# Side-chain edits in a minibinder against acyl carrier protein

The target was acyl carrier protein from Pseudomonadota: MNRVERERIVAFLRERILQRTGLPEARLDNDTPLTDLGIKSVDVVLISGEIEDHFDLEVDPVMMFEYRTVDAVADRLLVLLERA

The starting design was a 93-residue minibinder: MEELREEAIELVEEVIEILIELRENPDSVSPDELERKYERGQGMYPKLKKVNKEGDDPDEELMKAFELLLRIIAKAKRRLKRAEDRKDDRKDD

Predicted starting complex, target first:
């Protein structure tokens, strides 16, 4: 259950990042810091809002800088979804 | 027009930096500074909306980010005010 849901979260985050960065999918590593991928503050605000809408969660955009990577953000979101 | 969009992007960046600082060092963030950022954003929003509506190349993503930013600032202001109220139990003379 959690593995399937985590995979969906990772795919969602990757799609949003690819759209904003223009990176090829093979170049997006789930453990590379988002700032090293070219993600800017406007992108973080937008992605946070999309997460809130898609998962029906309240998300602080600073979370993406705090956890820094797709894998860490996905793990955090999984925790938040289990508590919701 | 392009300068307004650049200013809006800069405000987003400035607010994110303040929010990071607020999480790491809450005492380093001035409520007045956060209020000034909010007032700037409120003043810019109708101008940005007008430019976006009248332009040939509307930037809906920037508009959405700015709307979200204003809500984020409002939440941060409320959190900071509550934290300051708790510390003001020691009373300043």
């Amino acid at each position: 259950m959690n593995r399937v849901e985590r995979e969906r979260i990772v795919a969602f985050l990757r799609e949003r990042i690819l759209q904003r960065t223009g990176l090829p999918e093979a170049r997006l590593d789930n453990d590379t810091p988002l700032t090293d991928l070219g993600i800017k503050s406007v992108d973080v605000v937008l992605i946070s809002g999309e997460i809130e809408d898609h998962f029906d969660l309240e998300v602080d955009p600073v979370m993406m800088f705090e956890y820094r990577t797709v894998d860490a953000v996905a793990d955090r979101l999984l925790v938040l979804l289990e508590r919701a | 027009m392009e300068e307004l969009r650049e200013e809006a992007i800069e405000l987003v960046e400035e607010v994110i930096e303040i929010l990071i600082e607020l999480r790491e060092n809450p005492d380093s963030v001035s409520p007045d500074e956060l209020e000034r950022k909010y007032e700037r954003g409120q003043g810019m929003y109708p101008k940005l909306k007008k430019v976006n509506k009248e332009g040939d190349d509307p930037d809906e993503e920037l508009m959405k980010a700015f709307e979200l930013l204003l809500r984020i600032i409002a939440k941060a202001k409320r959190r900071l005010k509550r934290a300051e109220d708790r510390k003001d139990d020691r009373k300043d003379d």

The target site combined a hydrophobic surface (Val42, Val45, Leu46, Pro61, Val62 and Phe65) with acidic residues (Glu50, Glu52, Asp53, Glu58, Asp60 and Glu66). The binder met it with helices 1 and 3. All structures and effects reported here were computed predictions, not measurements.

Each mutant was made from and compared with the current lead, the best design up to that point. Edited residues belong to the binder, and their contact partners to the target.

## K75R and A76N

Predicted binding by the K75R/A76N mutant surpassed that of the starting design. On helix 3, Lys75 had formed a salt bridge only with target Glu58. Arg75, with its broader guanidinium group, also reached Glu52, Asp60 and the Val59 backbone, while Asn76 added a hydrogen bond to Asp60. Either edit could have contributed, and both were carried forward.

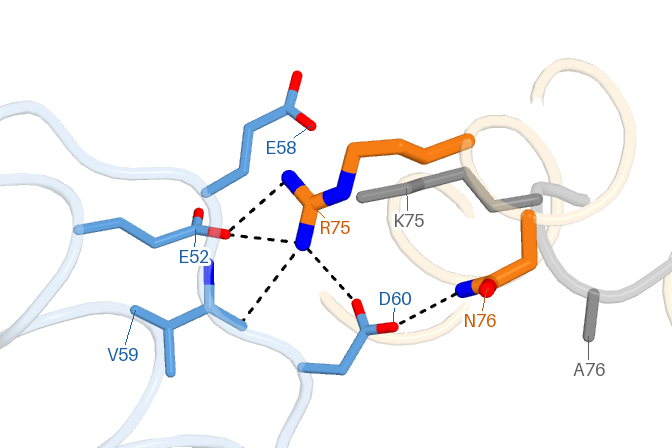
K75R and A76N with target Glu52, Glu58, Val59 and Asp60, showing old side chains in gray, new ones in orange and target residues in blue. Only one of the repeated predictions is pictured each time, with dashes for its possible hydrogen bonds; a bond that most other predictions lack is treated as absent in the text.

## L68I and A83W

The L68I/A83W mutant was classed as enhancing predicted affinity and became the current lead. Ile68 retained leucine's contacts with target Val45, Leu46 and Gly49, and Trp83 made no stable contact. Nearby, binder Lys64 and Arg71 gained salt bridges to Glu50 and Glu52, respectively, and Leu69 met Val45, suggesting that helix 3 had settled differently.

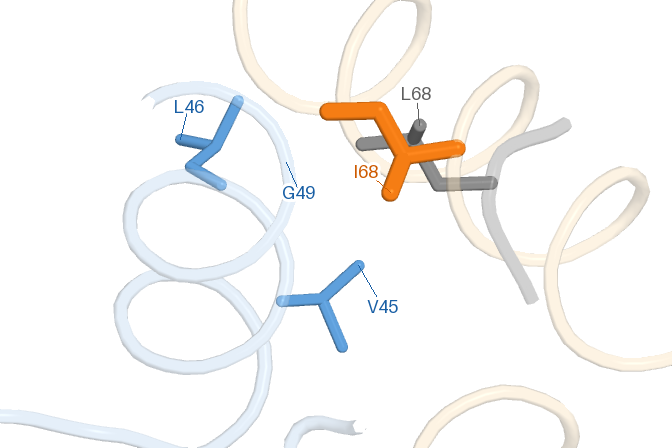
L68I with target Val45, Leu46 and Gly49.

## I68L and R75E

The I68L/R75E mutant was expected to bind less avidly than the current lead. Leu68 touched only target Val45, and Glu75 lost all of arginine's contacts. A carboxylate was probably ill suited to this acidic patch, although reduced packing may also have mattered.

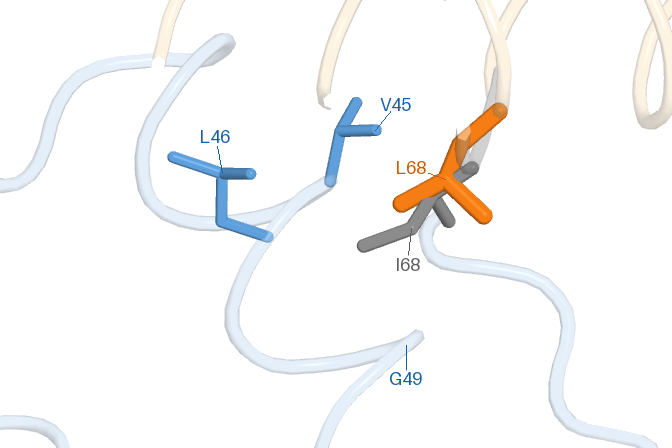
I68L with target Val45, Leu46 and Gly49.

## E13L and R75K

E13L and R75K greatly loosened the binder's modelled grip. Leu13 rested against target Ser41, which glutamate had only grazed, while Lys75 kept just the Glu58 salt bridge. Positive charge alone therefore seemed insufficient to replace arginine, though a cost from Leu13 could not be excluded.

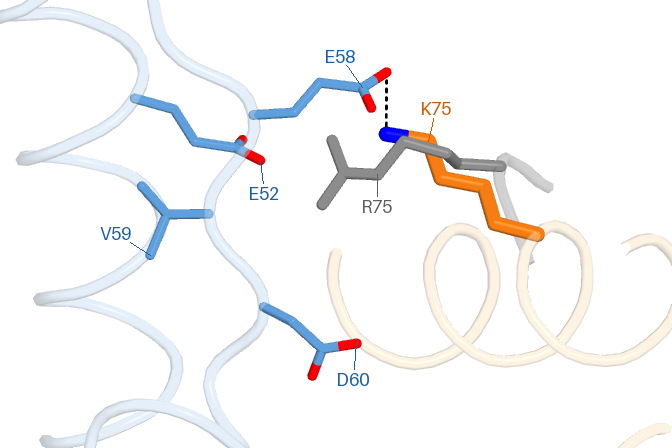
R75K with target Glu52, Glu58, Val59 and Asp60.

## R71Y and I72L

Computed binding by the R71Y/I72L mutant fell far behind that of the current lead. Arg71 had paired with target Glu52 and Asp53, whereas uncharged Tyr71 merely brushed Glu52. Leu72 still contacted Pro61, so the missing salt bridges were the more visible explanation, but its altered branching may have added to the loss.

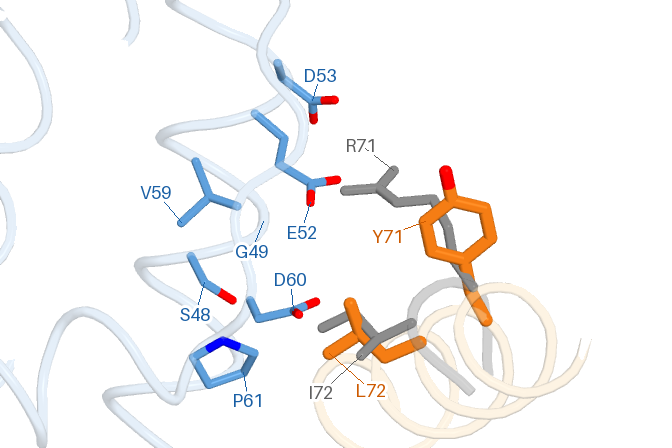
R71Y and I72L with target residues including Glu52, Asp53 and Pro61.

## E61D and I72V

The prediction for E61D/I72V was affinity-neutral, and the current lead was retained. Both shorter side chains still reached their partners: Asp61 kept the salt bridge to target Arg20 and added contact with Leu46, while Val72 remained against target Pro61.

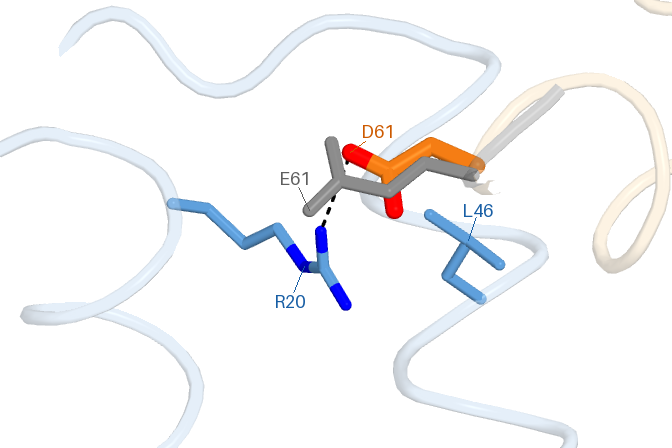
E61D with target Arg20 and Leu46.

## I20E and E61L

The I20E/E61L mutant was predicted to bind about as well as the current lead and was not kept. Binder Glu20 still lay against target Val62. Leu61 exchanged the salt bridge with target Arg20 for packing against Arg20 and Leu46, perhaps an even trade.

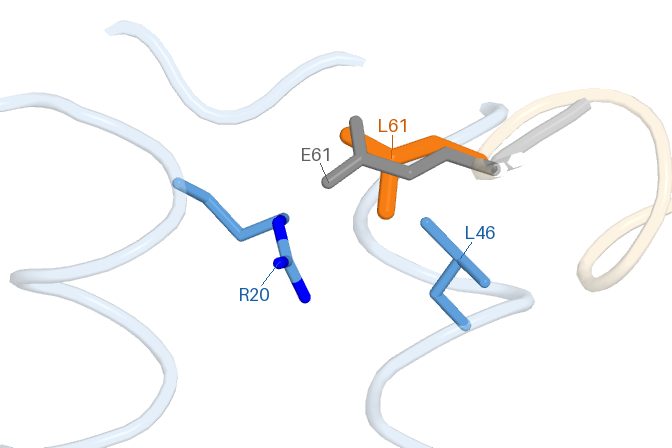
E61L with target Arg20 and Leu46.

## R23Q and R75F

With R23Q and R75F, the predicted hold on the target weakened sharply. Gln23 replaced a salt bridge to target Glu66 with a hydrogen bond. Phe75 leaned on Glu58 but could supply neither salt bridges nor the backbone hydrogen bond, which was probably the larger sacrifice.

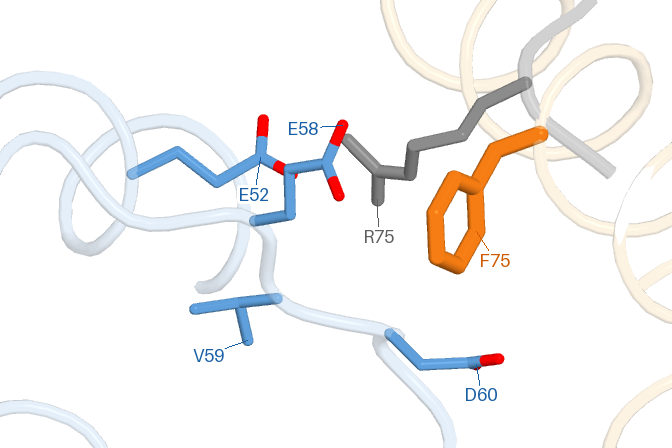
R75F with target Glu52, Glu58, Val59 and Asp60.

## I16V and L19K

Modelled binding by the I16V/L19K mutant trailed that of the current lead by a wide margin. On helix 1, the smaller Val16 kept target Phe65 but lost Ser41. Lys19 formed a salt bridge with target Asp60, while binder Arg75, Asn76 and Arg79 all lost their bonds to it. The new charge may have competed for an already occupied partner.

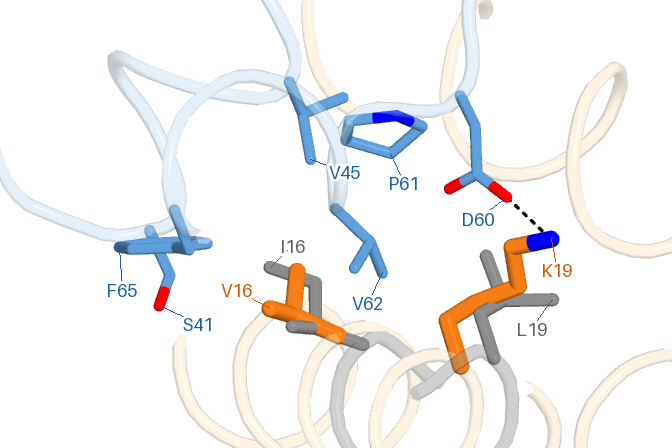
I16V and L19K with target residues including Ser41, Asp60, Val62 and Phe65.

## L4I and I16L

The L4I/I16L mutant was computed to be affinity-enhancing, and both edits were carried forward. Where Ile16 had touched target Ser41 and Phe65, Leu16 also reached Val45 and Pro61. Leucine branches farther from the backbone and plausibly fitted this surface better. Position 4 had no lasting contact before or after, although its effect was not tested separately.

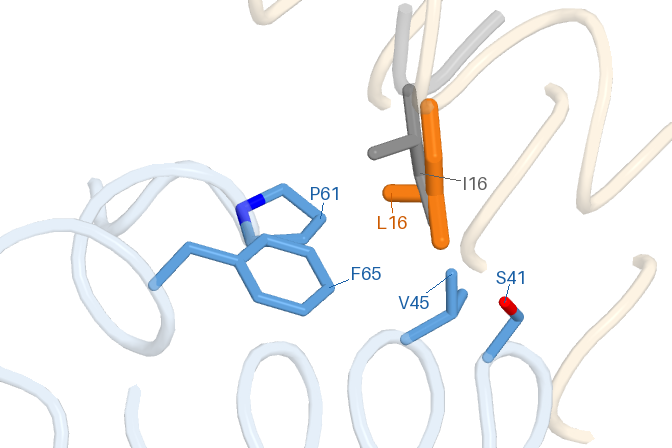
I16L with target Ser41, Val45, Pro61 and Phe65.

## I68L and R71Q

The I68L/R71Q mutant was expected to bind less tightly than the current lead. Leu68 lost contact with target Gly49, and neutral Gln71 engaged neither Glu52 nor Asp53. Both poorer packing and lost charge pairing could have contributed.

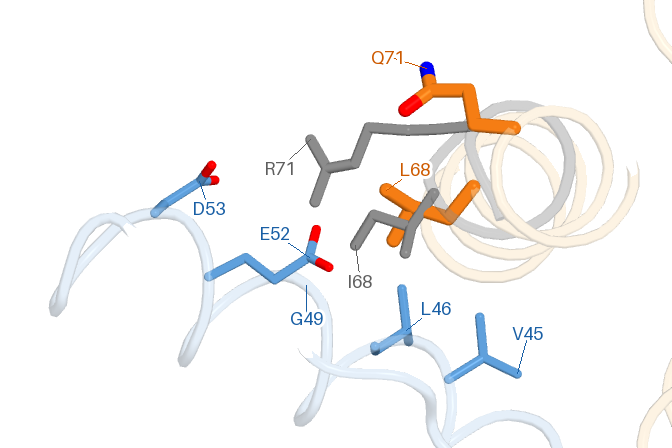
I68L and R71Q with target Val45, Leu46, Gly49, Glu52 and Asp53.

## L16Y and I72E

Introducing L16Y and I72E loosened the computed grip considerably. The bulkier Tyr16 exchanged target Pro61 and Phe65 for Val44 and Val62. Glu72 stayed against Pro61 but brought a negative charge close to Glu52, so repulsion may have compounded the altered packing.

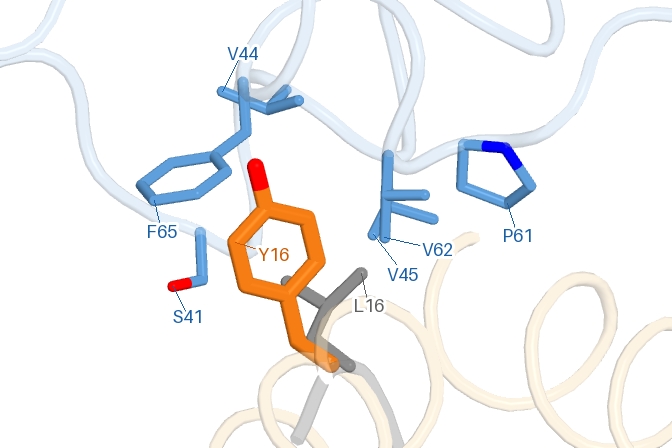
L16Y with target Ser41, Val44, Val45, Pro61, Val62 and Phe65.

## I20Y and R75H

Predicted binding by the I20Y/R75H mutant fell short of that of the current lead. Tyr20 preserved the contact with target Val62. His75, shorter than arginine and usually uncharged, still touched Glu58 but lost the bonds to Glu52, Asp60 and the Val59 backbone, the likelier source of the decline.

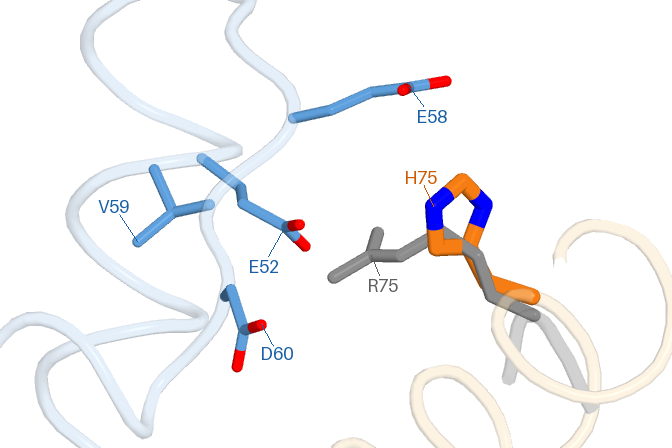
R75H with target Glu52, Glu58, Val59 and Asp60.

## Q42K and R71K

The Q42K/R71K mutant was classed as reducing predicted affinity. Binder position 42, on helix 2, made no persistent contact in either form. Lys71 kept the positive charge yet lost the salt bridges to target Glu52 and Asp53, suggesting that arginine's reach and geometry mattered here too.

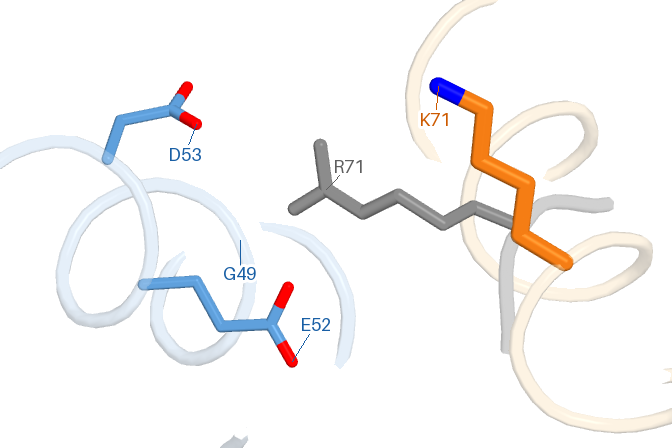
R71K with target Gly49, Glu52 and Asp53.

## I20V and A65S

The I20V/A65S mutant was expected to bind much like the current lead, which stayed in place. Val20 maintained contact with target Val62. Ser65 still touched Leu46 and added a hydrogen bond to the target's Val42 backbone, perhaps only repaying the cost of removing its hydroxyl from water.

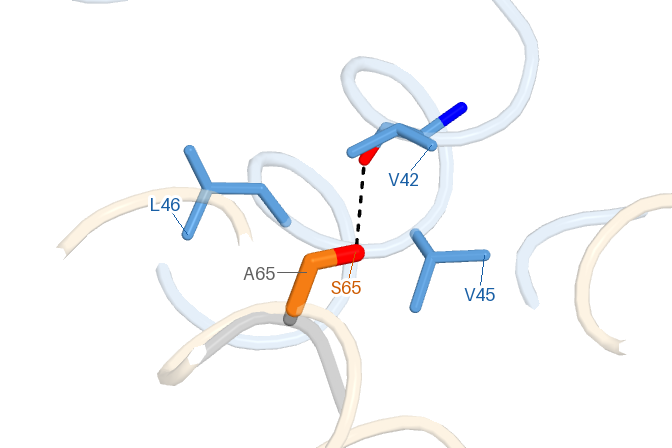
A65S with target Val42, Val45 and Leu46.

## R23E and L62M

R23E and L62M left the modelled grip essentially as it was and were not adopted. Met62 lay against target Val42 as leucine had. Glu23 touched target Val62 but replaced the Glu66 salt bridge with an encounter between like charges, suggesting that this bridge was dispensable.

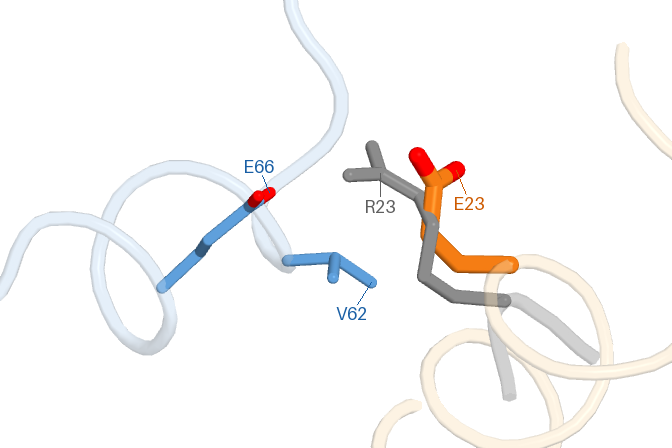
R23E with target Val62 and Glu66.

## I20V and L69F

Computed binding by the I20V/L69F mutant resembled that of the current lead, and neither edit was kept. Val20 again met target Val62, while Phe69 only skimmed Val45, against which leucine had packed. The larger ring offered no apparent advantage.

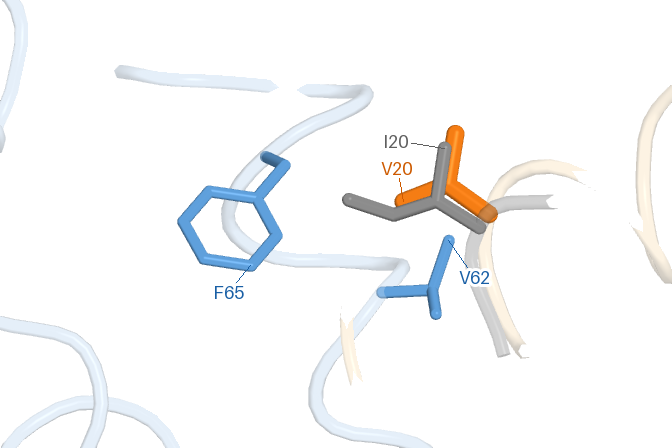
I20V with target Val62 and Phe65.

## K64T and R71L

The prediction for K64T/R71L was affinity-reducing. Thr64 stayed against target Leu46 but lost the salt bridge to Glu50, and Leu71 gave up those to Glu52 and Asp53. Removing both positive charges presumably left helix 3 less complementary to this acidic stretch.

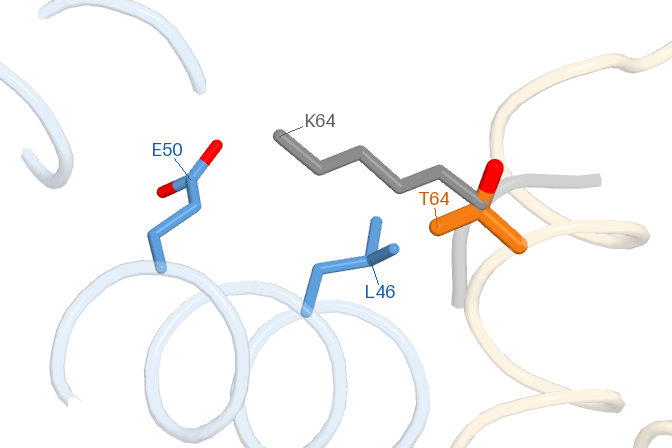
K64T with target Leu46 and Glu50.

## E61Q and I68Y

The E61Q/I68Y mutant was predicted to bind about as avidly as the current lead and did not replace it. Gln61 kept its packing but lost the salt bridge to target Arg20. Tyr68 left Val45, reached Glu50 and hydrogen-bonded to Asp53, so gains and losses may have balanced.

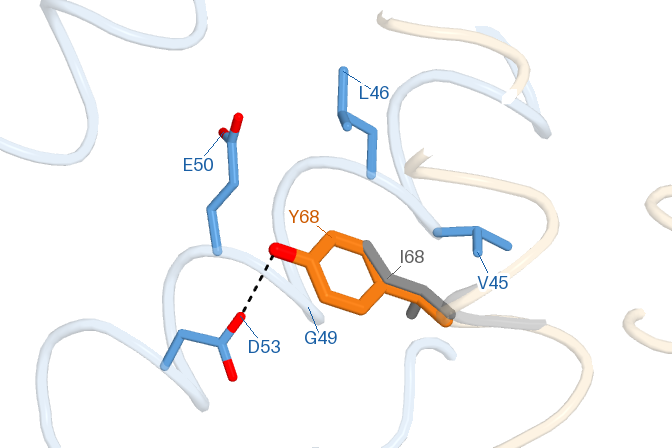
I68Y with target Val45, Leu46, Gly49, Glu50 and Asp53.

## The design carrying L4I, I16L, L68I, K75R, A76N and A83W

The best design was the lead established by L4I/I16L. It was predicted to bind far better than the starting design, with a confidently modelled interface.

Its sequence was: MEEIREEAIELVEEVLEILIELRENPDSVSPDELERKYERGQGMYPKLKKVNKEGDDPDEELMKAFEILLRIIARNKRRLKRWEDRKDDRKDD

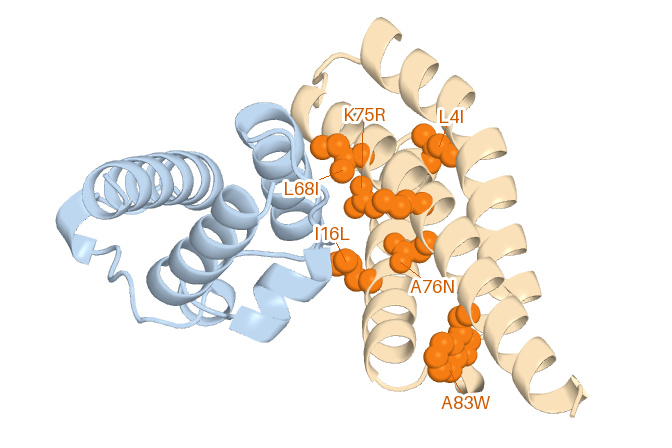
The final complex, with the target in pale blue, the binder in pale orange and side chains that differ from the start as orange spheres.

The predictions favored arginine at binder positions 71 and 75, facing target Glu52, Asp53 and the loop from Glu58 to Asp60. Every mutant replacing either arginine fared worse, even with lysine, although each carried a second edit. Binder Asn76 and Arg79 completed the polar network around target Asp60.

On the hydrophobic surface, the predictions favored medium-sized aliphatic side chains: Leu16 against target Val45, Pro61 and Phe65, Ile68 against Val45, Leu46 and Gly49, and isoleucine or valine at position 72 against Pro61. Tyrosine was tolerated at 68, and binder positions 20, 23, 61, 62, 65 and 69 accepted substitutions with little predicted change.

The paired edits also suggested what to avoid: acidic residues at binder positions 72 and 75, a smaller or aromatic residue at 16, and a lysine at 19 that could compete with helix 3 for target Asp60.